The starting design was a 74-residue minibinder directed at a site-specific integrase from Actinomycetes.

Target sequence: MSGEAPGSARLVLARNVVHLDPAPAMFTAMLEGWAHQQAAQFLQSDTIKARLRLIRRLEEFTGLYPWQWTPQEGEAFITHLRAPRPGKSKGMEVSTARSYEVTITLFVSYLLDPRYEWVRICLDRFGEAPQAVFHEGNSVAHTVDFEANPSRRPLAYDEIQALFDAADARPAQIRSQGRKGTLCALRDAAVLKVIYGYGTRRTESSKVDLVDLRRNPKAPAFGPYGSVLVRYGKSTKGAPSRRRTVLTVPELDWVTDTWDYWLTELRPLFSPGRHPAAWVTERAGRLSSPGFYGG

Starting binder sequence: MSDKPTEFMLMMMYYYDPKDGKTKKEFIVYFKEGGKQRKVSIYDPKNIGAAFRELSKYFPPETLEEILKAILNN

Here is the predicted structure of the unmutated complex.
Amino acid sequence: MSGEAPGSARLVLARNVVHLDPAPAMFTAMLEGWAHQQAAQFLQSDTIKARLRLIRRLEEFTGLYPWQWTPQEGEAFITHLRAPRPGKSKGMEVSTARSYEVTITLFVSYLLDPRYEWVRICLDRFGEAPQAVFHEGNSVAHTVDFEANPSRRPLAYDEIQALFDAADARPAQIRSQGRKGTLCALRDAAVLKVIYGYGTRRTESSKVDLVDLRRNPKAPAFGPYGSVLVRYGKSTKGAPSRRRTVLTVPELDWVTDTWDYWLTELRPLFSPGRHPAAWVTERAGRLSSPGFYGG
Amino acid sequence: MSDKPTEFMLMMMYYYDPKDGKTKKEFIVYFKEGGKQRKVSIYDPKNIGAAFRELSKYFPPETLEEILKAILNN
């Protein structure tokens, strides 16, 4: 590809320019080139302008130019935007944060595409090049079309994240309704996270006892939360329920924090005494399957 | 002494002109004046005279000549 596509750029007379700090001008040129590329794809002018404003916000937030950005910059920016502002109960919505990640990804993809020659310019001028800022491990997944019959598809990552964010927001939303309501909302958020993390069914999770949480000798880093013994199916006279072991894996290391928070900080506030169930009601009984999702 | 800037960055970019459906070249002179970023775009023969009149407010004739030479060689 010859690098003559709309949005491609070449530096001319760079060696004849004495004493100009090229970094701010280079960033402006990148934005203009990207605007040309988007216009050639017939994006509306207002959409292009909004995208450019977002990229300038990222530059202002990081104090770094695109050839200096790493995944850490993307993570910090989204975390900053999602943090609750003073006097607000929550920060930016998941769907808006997702849109911002997509926009940043499109810009960096434009810079990385050899048709536009920005990698070469950055290497020649700065000795650095842009890199992908968002990857599967640090991005909010797209919302998949959630049809009227959701039992036929798994939830997408961003639908799951929206559920987690909603569950995490409920304690503040119902705080005025008394201590028991707040505690139940905190429990329900923890339940949701553990169910998702292990892929267990609601009825299976209601049957989990404290003794079912086990260390995994092959993964000592997870401490007492290395595996969960899950019971399923009916128990009949003379025959125990079927069971399987679900392992905590590195992709689910956040589940150990959820278990620890629930078991050490929240569950005692329900006054469960010696009750064997991992999940308990405000009356210190076993949390039933209908109670796992509220409502 | 010189009260005009002599520093600039010259870029060549391609853009799509919807009026005639063609991909075209643009030259952009980036510079600073009073600490503020400025630019002047040069994108067709009709514009080149106006662009160089604007650039002449900021650059001496020998710099304008170097810019013109660079444009004509690209």

The binder's first strand paired with a strand of the target, making backbone hydrogen bonds between target Gly7 and Val12. Side chains from its first and second strands rested on the target helix that carries Ala25, Ala29, Glu32 and His36, while binder Glu7 reached the target loop at His19 and Leu20. All structures and outcomes described here were computed from predicted interfaces rather than measured.

## Step 1: Tyr16 and Tyr30

Swapping the binder's tyrosine 16 and tyrosine 30 to phenylalanine had a positive predicted effect, and this became the working design. Phe16, on the first strand, still lay against target Pro6, Ala40 and Phe42. Phe30, on the second, gave up a hydrogen bond to target Glu32 but stayed on Ala25, Thr28 and Ala29. These largely nonpolar patches may suit rings without hydroxyls, although neither swap could be credited alone.

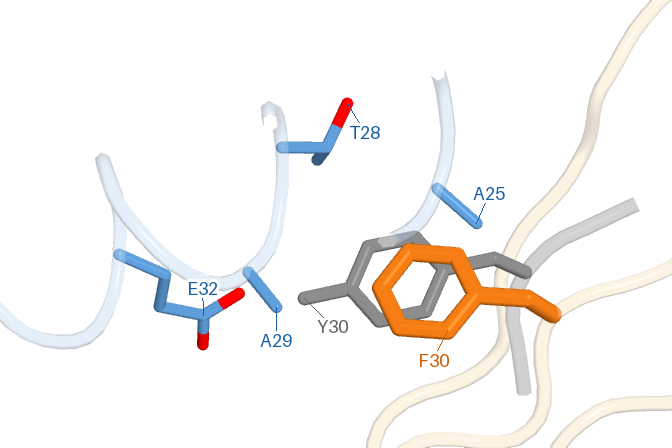
Tyrosine 30 (old, gray) to phenylalanine (new, orange), with target Ala25, Thr28, Ala29 and Glu32 in blue. In every panel, a dashed line is a polar contact in that particular model; the discussion ignores those that don't recur across predictions.

## Step 2: Phe8

Changing phenylalanine 8 to tryptophan, at the start of the first strand, ranked worse. The larger ring met the same target residues, Leu13 and Arg15, and the backbone hydrogen bond to Arg15 survived. Binder Met9 lost touch with target Ala25, so the added bulk may have disturbed its neighbor.

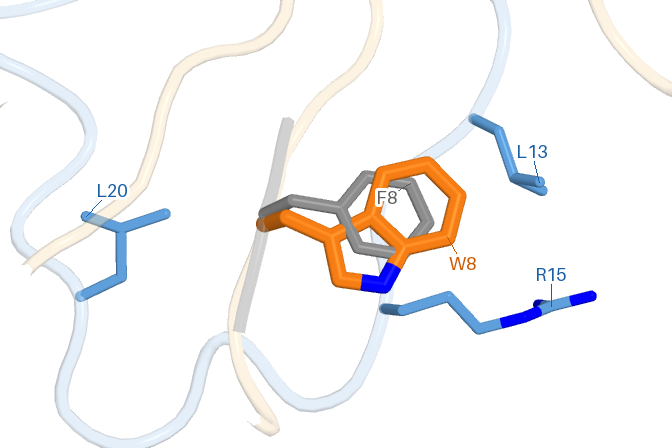
Phenylalanine 8 to tryptophan, beside target Leu13, Arg15 and Leu20.

## Step 3: Glu7

The swap of glutamate 7 to lysine was computed to be unfavorable. From its loop, the glutamate had hydrogen-bonded to the backbone of target Val18, His19 and Leu20, and to the His19 side chain. Lysine merely rested against Val18 and His19, probably because its amine cannot accept hydrogen bonds from backbone NH groups as a carboxylate can.

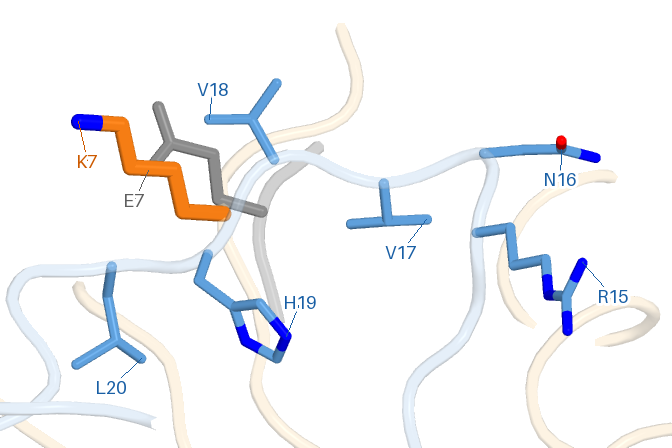
Glutamate 7 to lysine, with the target loop from Arg15 to Leu20.

## Step 4: Glu7

With glutamate 7 changed to aspartate, the design ranked about the same, and glutamate stayed. The shorter side chain no longer reached target Leu20 but still bonded to the backbone of Val18 and His19, which apparently sufficed.

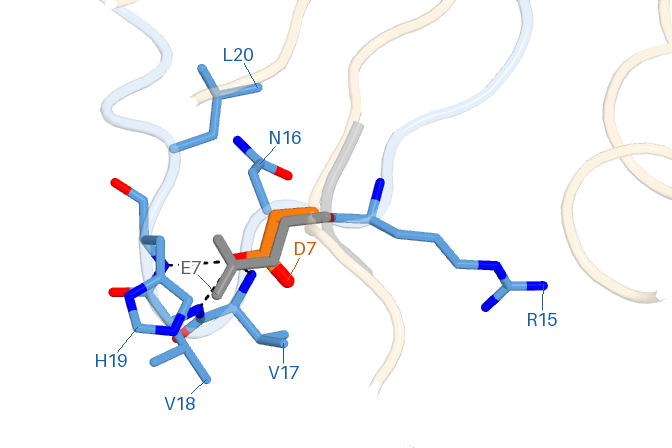
Glutamate 7 to aspartate, with target Arg15 through Leu20.

## Step 5: Leu10 and Glu26

Together, leucine 10 to histidine and glutamate 26 to lysine scored far below the working design. The binder could no longer be placed reliably, so there were no new contacts to interpret. Leu10 had lain in the paired strand against target Val12 and Leu13, while Glu26, on the second strand, had hydrogen-bonded to target His36. Either change could have been responsible.

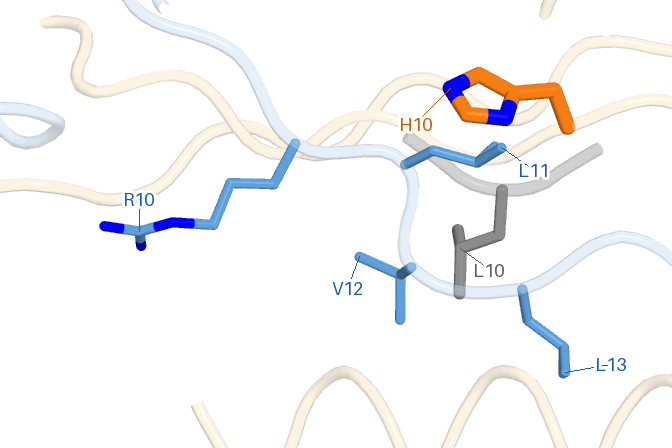
Leucine 10 to histidine, laid onto the earlier pose beside target Arg10 through Leu13.

## Step 6: Leu10 and Phe30

Leucine 10 to phenylalanine, combined with phenylalanine 30 to methionine, had a strongly negative predicted effect. Phe10 held on to target Val12 but lost both packing and backbone bonding with Leu13. Met30 covered the same helical patch as the ring it replaced, and the binder's Glu7 and Lys32 each lost a hydrogen bond to target His19. The strand pairing may have loosened at one end, though the swaps' shares were unclear.

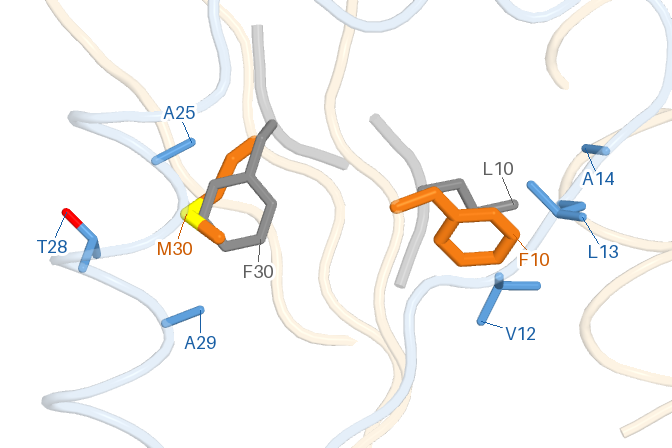
Leucine 10 to phenylalanine and phenylalanine 30 to methionine, with target Val12, Leu13, Ala25, Thr28 and Ala29.

## Step 7: Met13

Changing methionine 13 to leucine was superior by the score and was carried forward. This first-strand side chain sat among target Ala9, Glu32, Gly33, His36 and Trp118, and leucine kept those contacts while losing Ala29. Nearby, binder Met11 gained contact with target Arg10, and binder Tyr14 with target Ser8. A compact, less flexible hydrophobic group may have let the strands settle together.

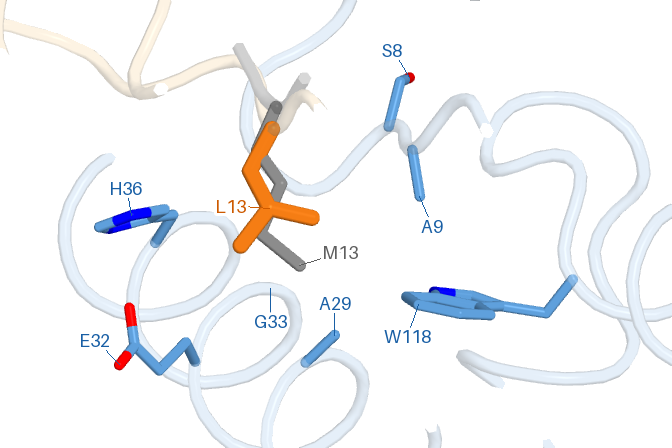
Methionine 13 to leucine, among target Ala9, Ala29, Glu32, Gly33, His36 and Trp118.

## Step 8: Thr6

Swapping threonine 6 to aspartate left the ranking essentially unchanged, and it was not kept. The loop threonine had only grazed target Arg15, whereas aspartate formed a salt bridge with it. At the edge of the interface, such a pair may gain little over contact with water.

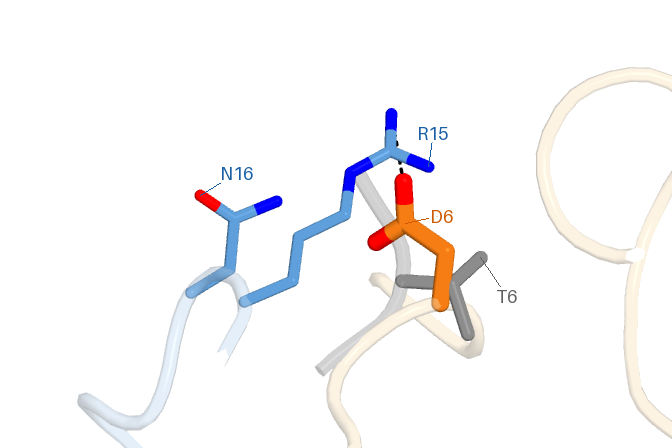
Threonine 6 to aspartate, near target Arg15 and Asn16.

## Step 9: Glu26

The change of glutamate 26 to glutamine ranked better and entered the working design. The glutamate had bonded to target His36 but sat close to the like charge of target Glu32. Neutral glutamine hydrogen-bonded to both, presumably replacing a repulsion with an attraction.

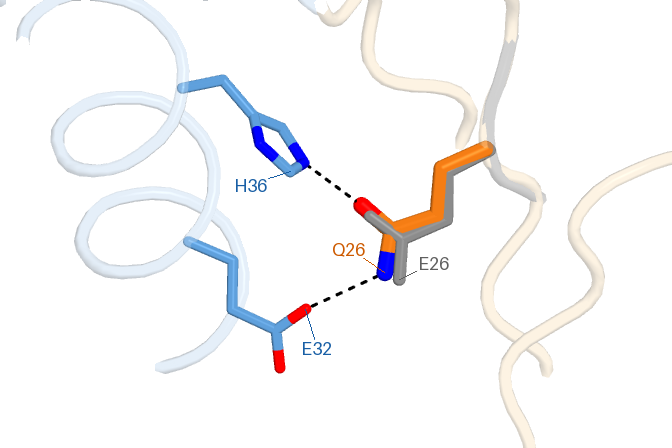
Glutamate 26 to glutamine, facing target Glu32 and His36.

## Step 10: Leu13 and Ile28

Leucine 13 to phenylalanine with isoleucine 28 to glycine was computed to be highly unfavorable. Phe13 reached target Ala29 but lost Trp118, and binder Glu7 lost its hydrogen bonds to target His19. Ile28 had only brushed target Glu32, and glycine made no lasting contact. The ring may have fitted poorly, or glycine may have weakened the binder's own sheet.

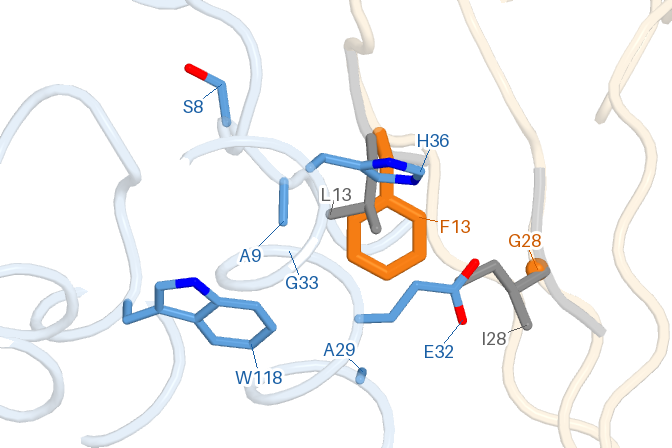
Leucine 13 to phenylalanine and isoleucine 28 to glycine, with the old binder laid onto the new pose near target Ala9, Ala29, His36 and Trp118.

## Step 11: Leu10 and Tyr14

The pairing of leucine 10 to glutamine and tyrosine 14 to serine ranked far worse. No dependable binding position was predicted. Leu10 had covered target Val12, and Tyr14 had rested on target Glu4 and Ser8. Smaller or more polar replacements may have removed too much packing along the paired strands.

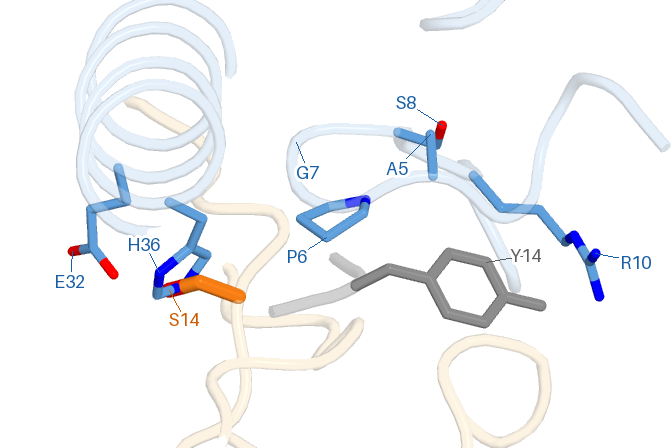
Tyrosine 14 to serine, laid onto the earlier pose beside target Pro6, Gly7, Ser8 and Arg10.

## Step 12: Phe16

Phenylalanine 16 to glutamine scored about level with the working design, which was retained. Glutamine touched target Pro6 and Ala40 as the ring had, suggesting that this site did not require an aromatic group.

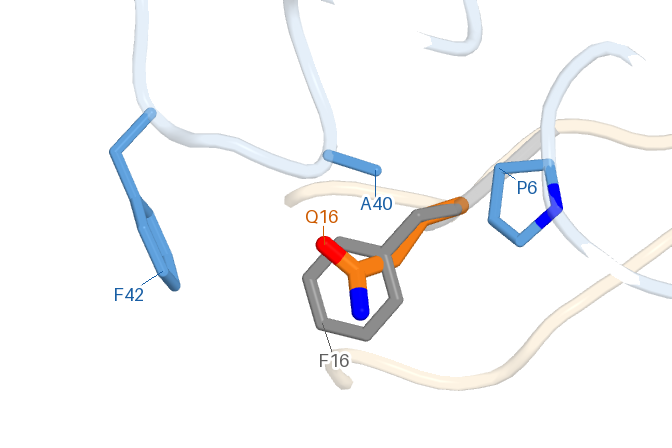
Phenylalanine 16 to glutamine, near target Pro6, Ala40 and Phe42.

## Step 13: Glu7

Tried on the current working design, glutamate 7 to lysine was again inferior by the score. Lysine only skimmed target Arg15 and His19, and the glutamate's hydrogen bonds to the loop disappeared. Binder Gln37 also lost its hold on target Asp21.

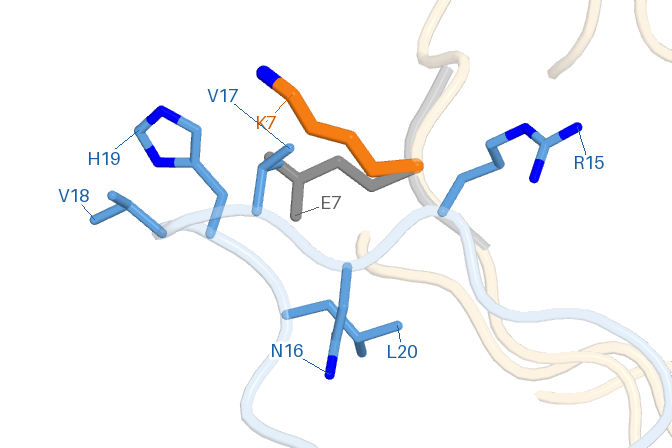
Glutamate 7 to lysine, beside the target segment from Arg15 to Leu20.

## Step 14: Leu10 and Tyr14

The predicted effect of leucine 10 to phenylalanine plus tyrosine 14 to leucine was negative. Both positions kept their backbone hydrogen bonds, and their side chains added contacts with target Leu13 and Ala5, respectively. Binder Lys32 stopped packing against target His19, but the contacts offered no clear explanation.

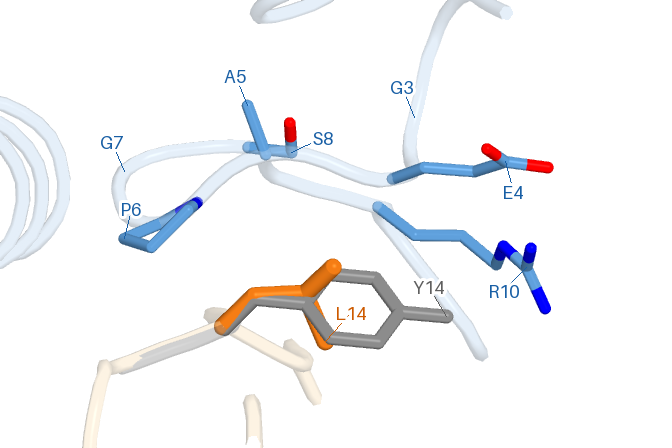
Tyrosine 14 to leucine, along target Glu4, Ala5, Gly7 and Ser8.

## Step 15: Phe16

Changing phenylalanine 16 to glycine made no appreciable difference to the ranking and was not adopted. Glycine lost target Ala40 and scarcely reached Pro6, so the side chain here appeared to contribute little.

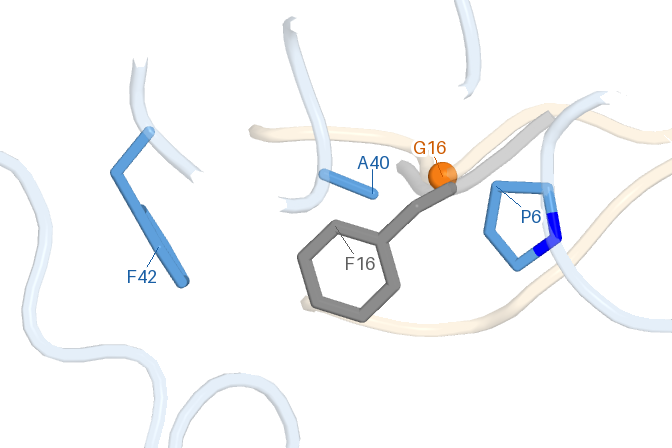
Phenylalanine 16 to glycine, with target Pro6, Ala40 and Phe42.

## Step 16: Phe30

Phenylalanine 30 to histidine scored below the working design. Where phenylalanine had spanned target Ala25, Thr28 and Ala29, histidine touched only Ala25. The smaller, more polar ring probably covered this face of the helix less well.

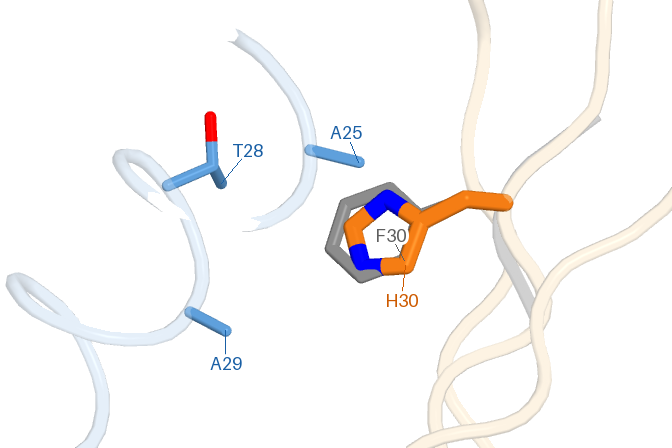
Phenylalanine 30 to histidine, over target Ala25, Thr28 and Ala29.

## Step 17: Glu7 and Phe8

Glutamate 7 to phenylalanine with phenylalanine 8 to tyrosine was computed to be roughly neutral, and the working design stood. Phe7 made none of the glutamate's hydrogen bonds and instead lay on target Leu13 and Arg15, where Phe8 had been. Tyr8 moved to target Leu20 and Ala25 while keeping its backbone bond to Arg15. New packing may have offset the lost polar contacts.

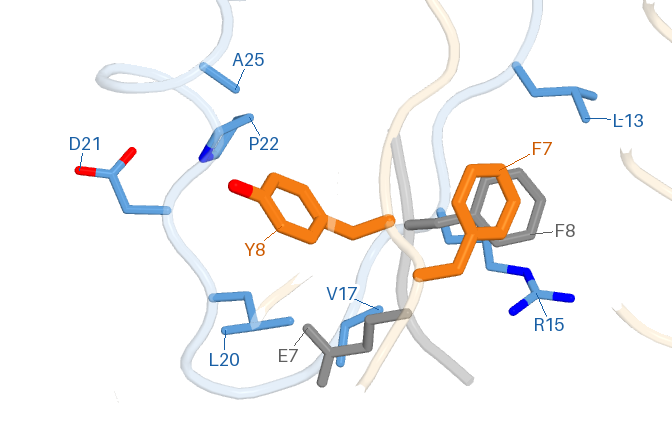
Glutamate 7 to phenylalanine and phenylalanine 8 to tyrosine, with target Leu13, Arg15, Leu20 and Ala25.

## The final design and the target's preferences

The best design overall came from step 9 and carried Leu13, Phe16, Gln26 and Phe30. It ranked far better than the start, and its interface was predicted with confidence.

Final binder sequence: MSDKPTEFMLMMLYYFDPKDGKTKKQFIVFFKEGGKQRKVSIYDPKNIGAAFRELSKYFPPETLEEILKAILNN

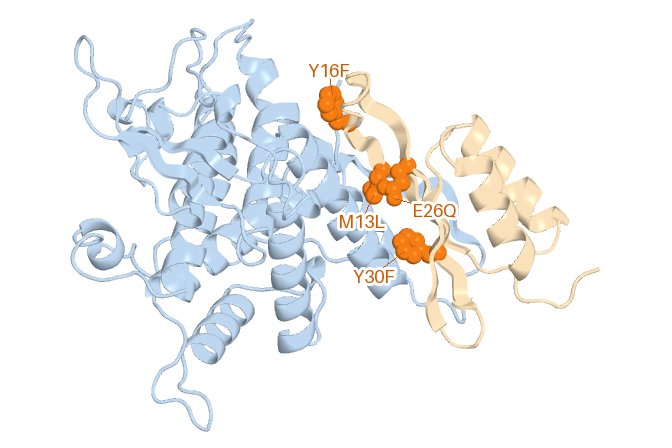
The final complex, with the target in pale blue, the binder in pale orange and the side chains that differ from the start as orange spheres.

The predictions favored a binder whose residues 8 to 14 paired with the target's strand, with Met9 and Met11 resting on the neighboring helix. They preferred leucine at binder position 13, near target Trp118, and phenylalanine at 30, across target Ala25, Thr28 and Ala29. Position 26 was best served by a neutral amide bonding to target Glu32 and His36. An acidic residue at 7 suited the target's His19 loop, although an aromatic pair at 7 and 8 did about as well. Position 16 was tolerant, and a salt bridge from position 6 brought no clear gain.

The predictions argued against lysine at 7, tryptophan at 8, histidine at 30 and a negative charge beside target Glu32. They also favored keeping Leu10, Tyr14 and Ile28, with less certainty, because these were only ever changed alongside another residue.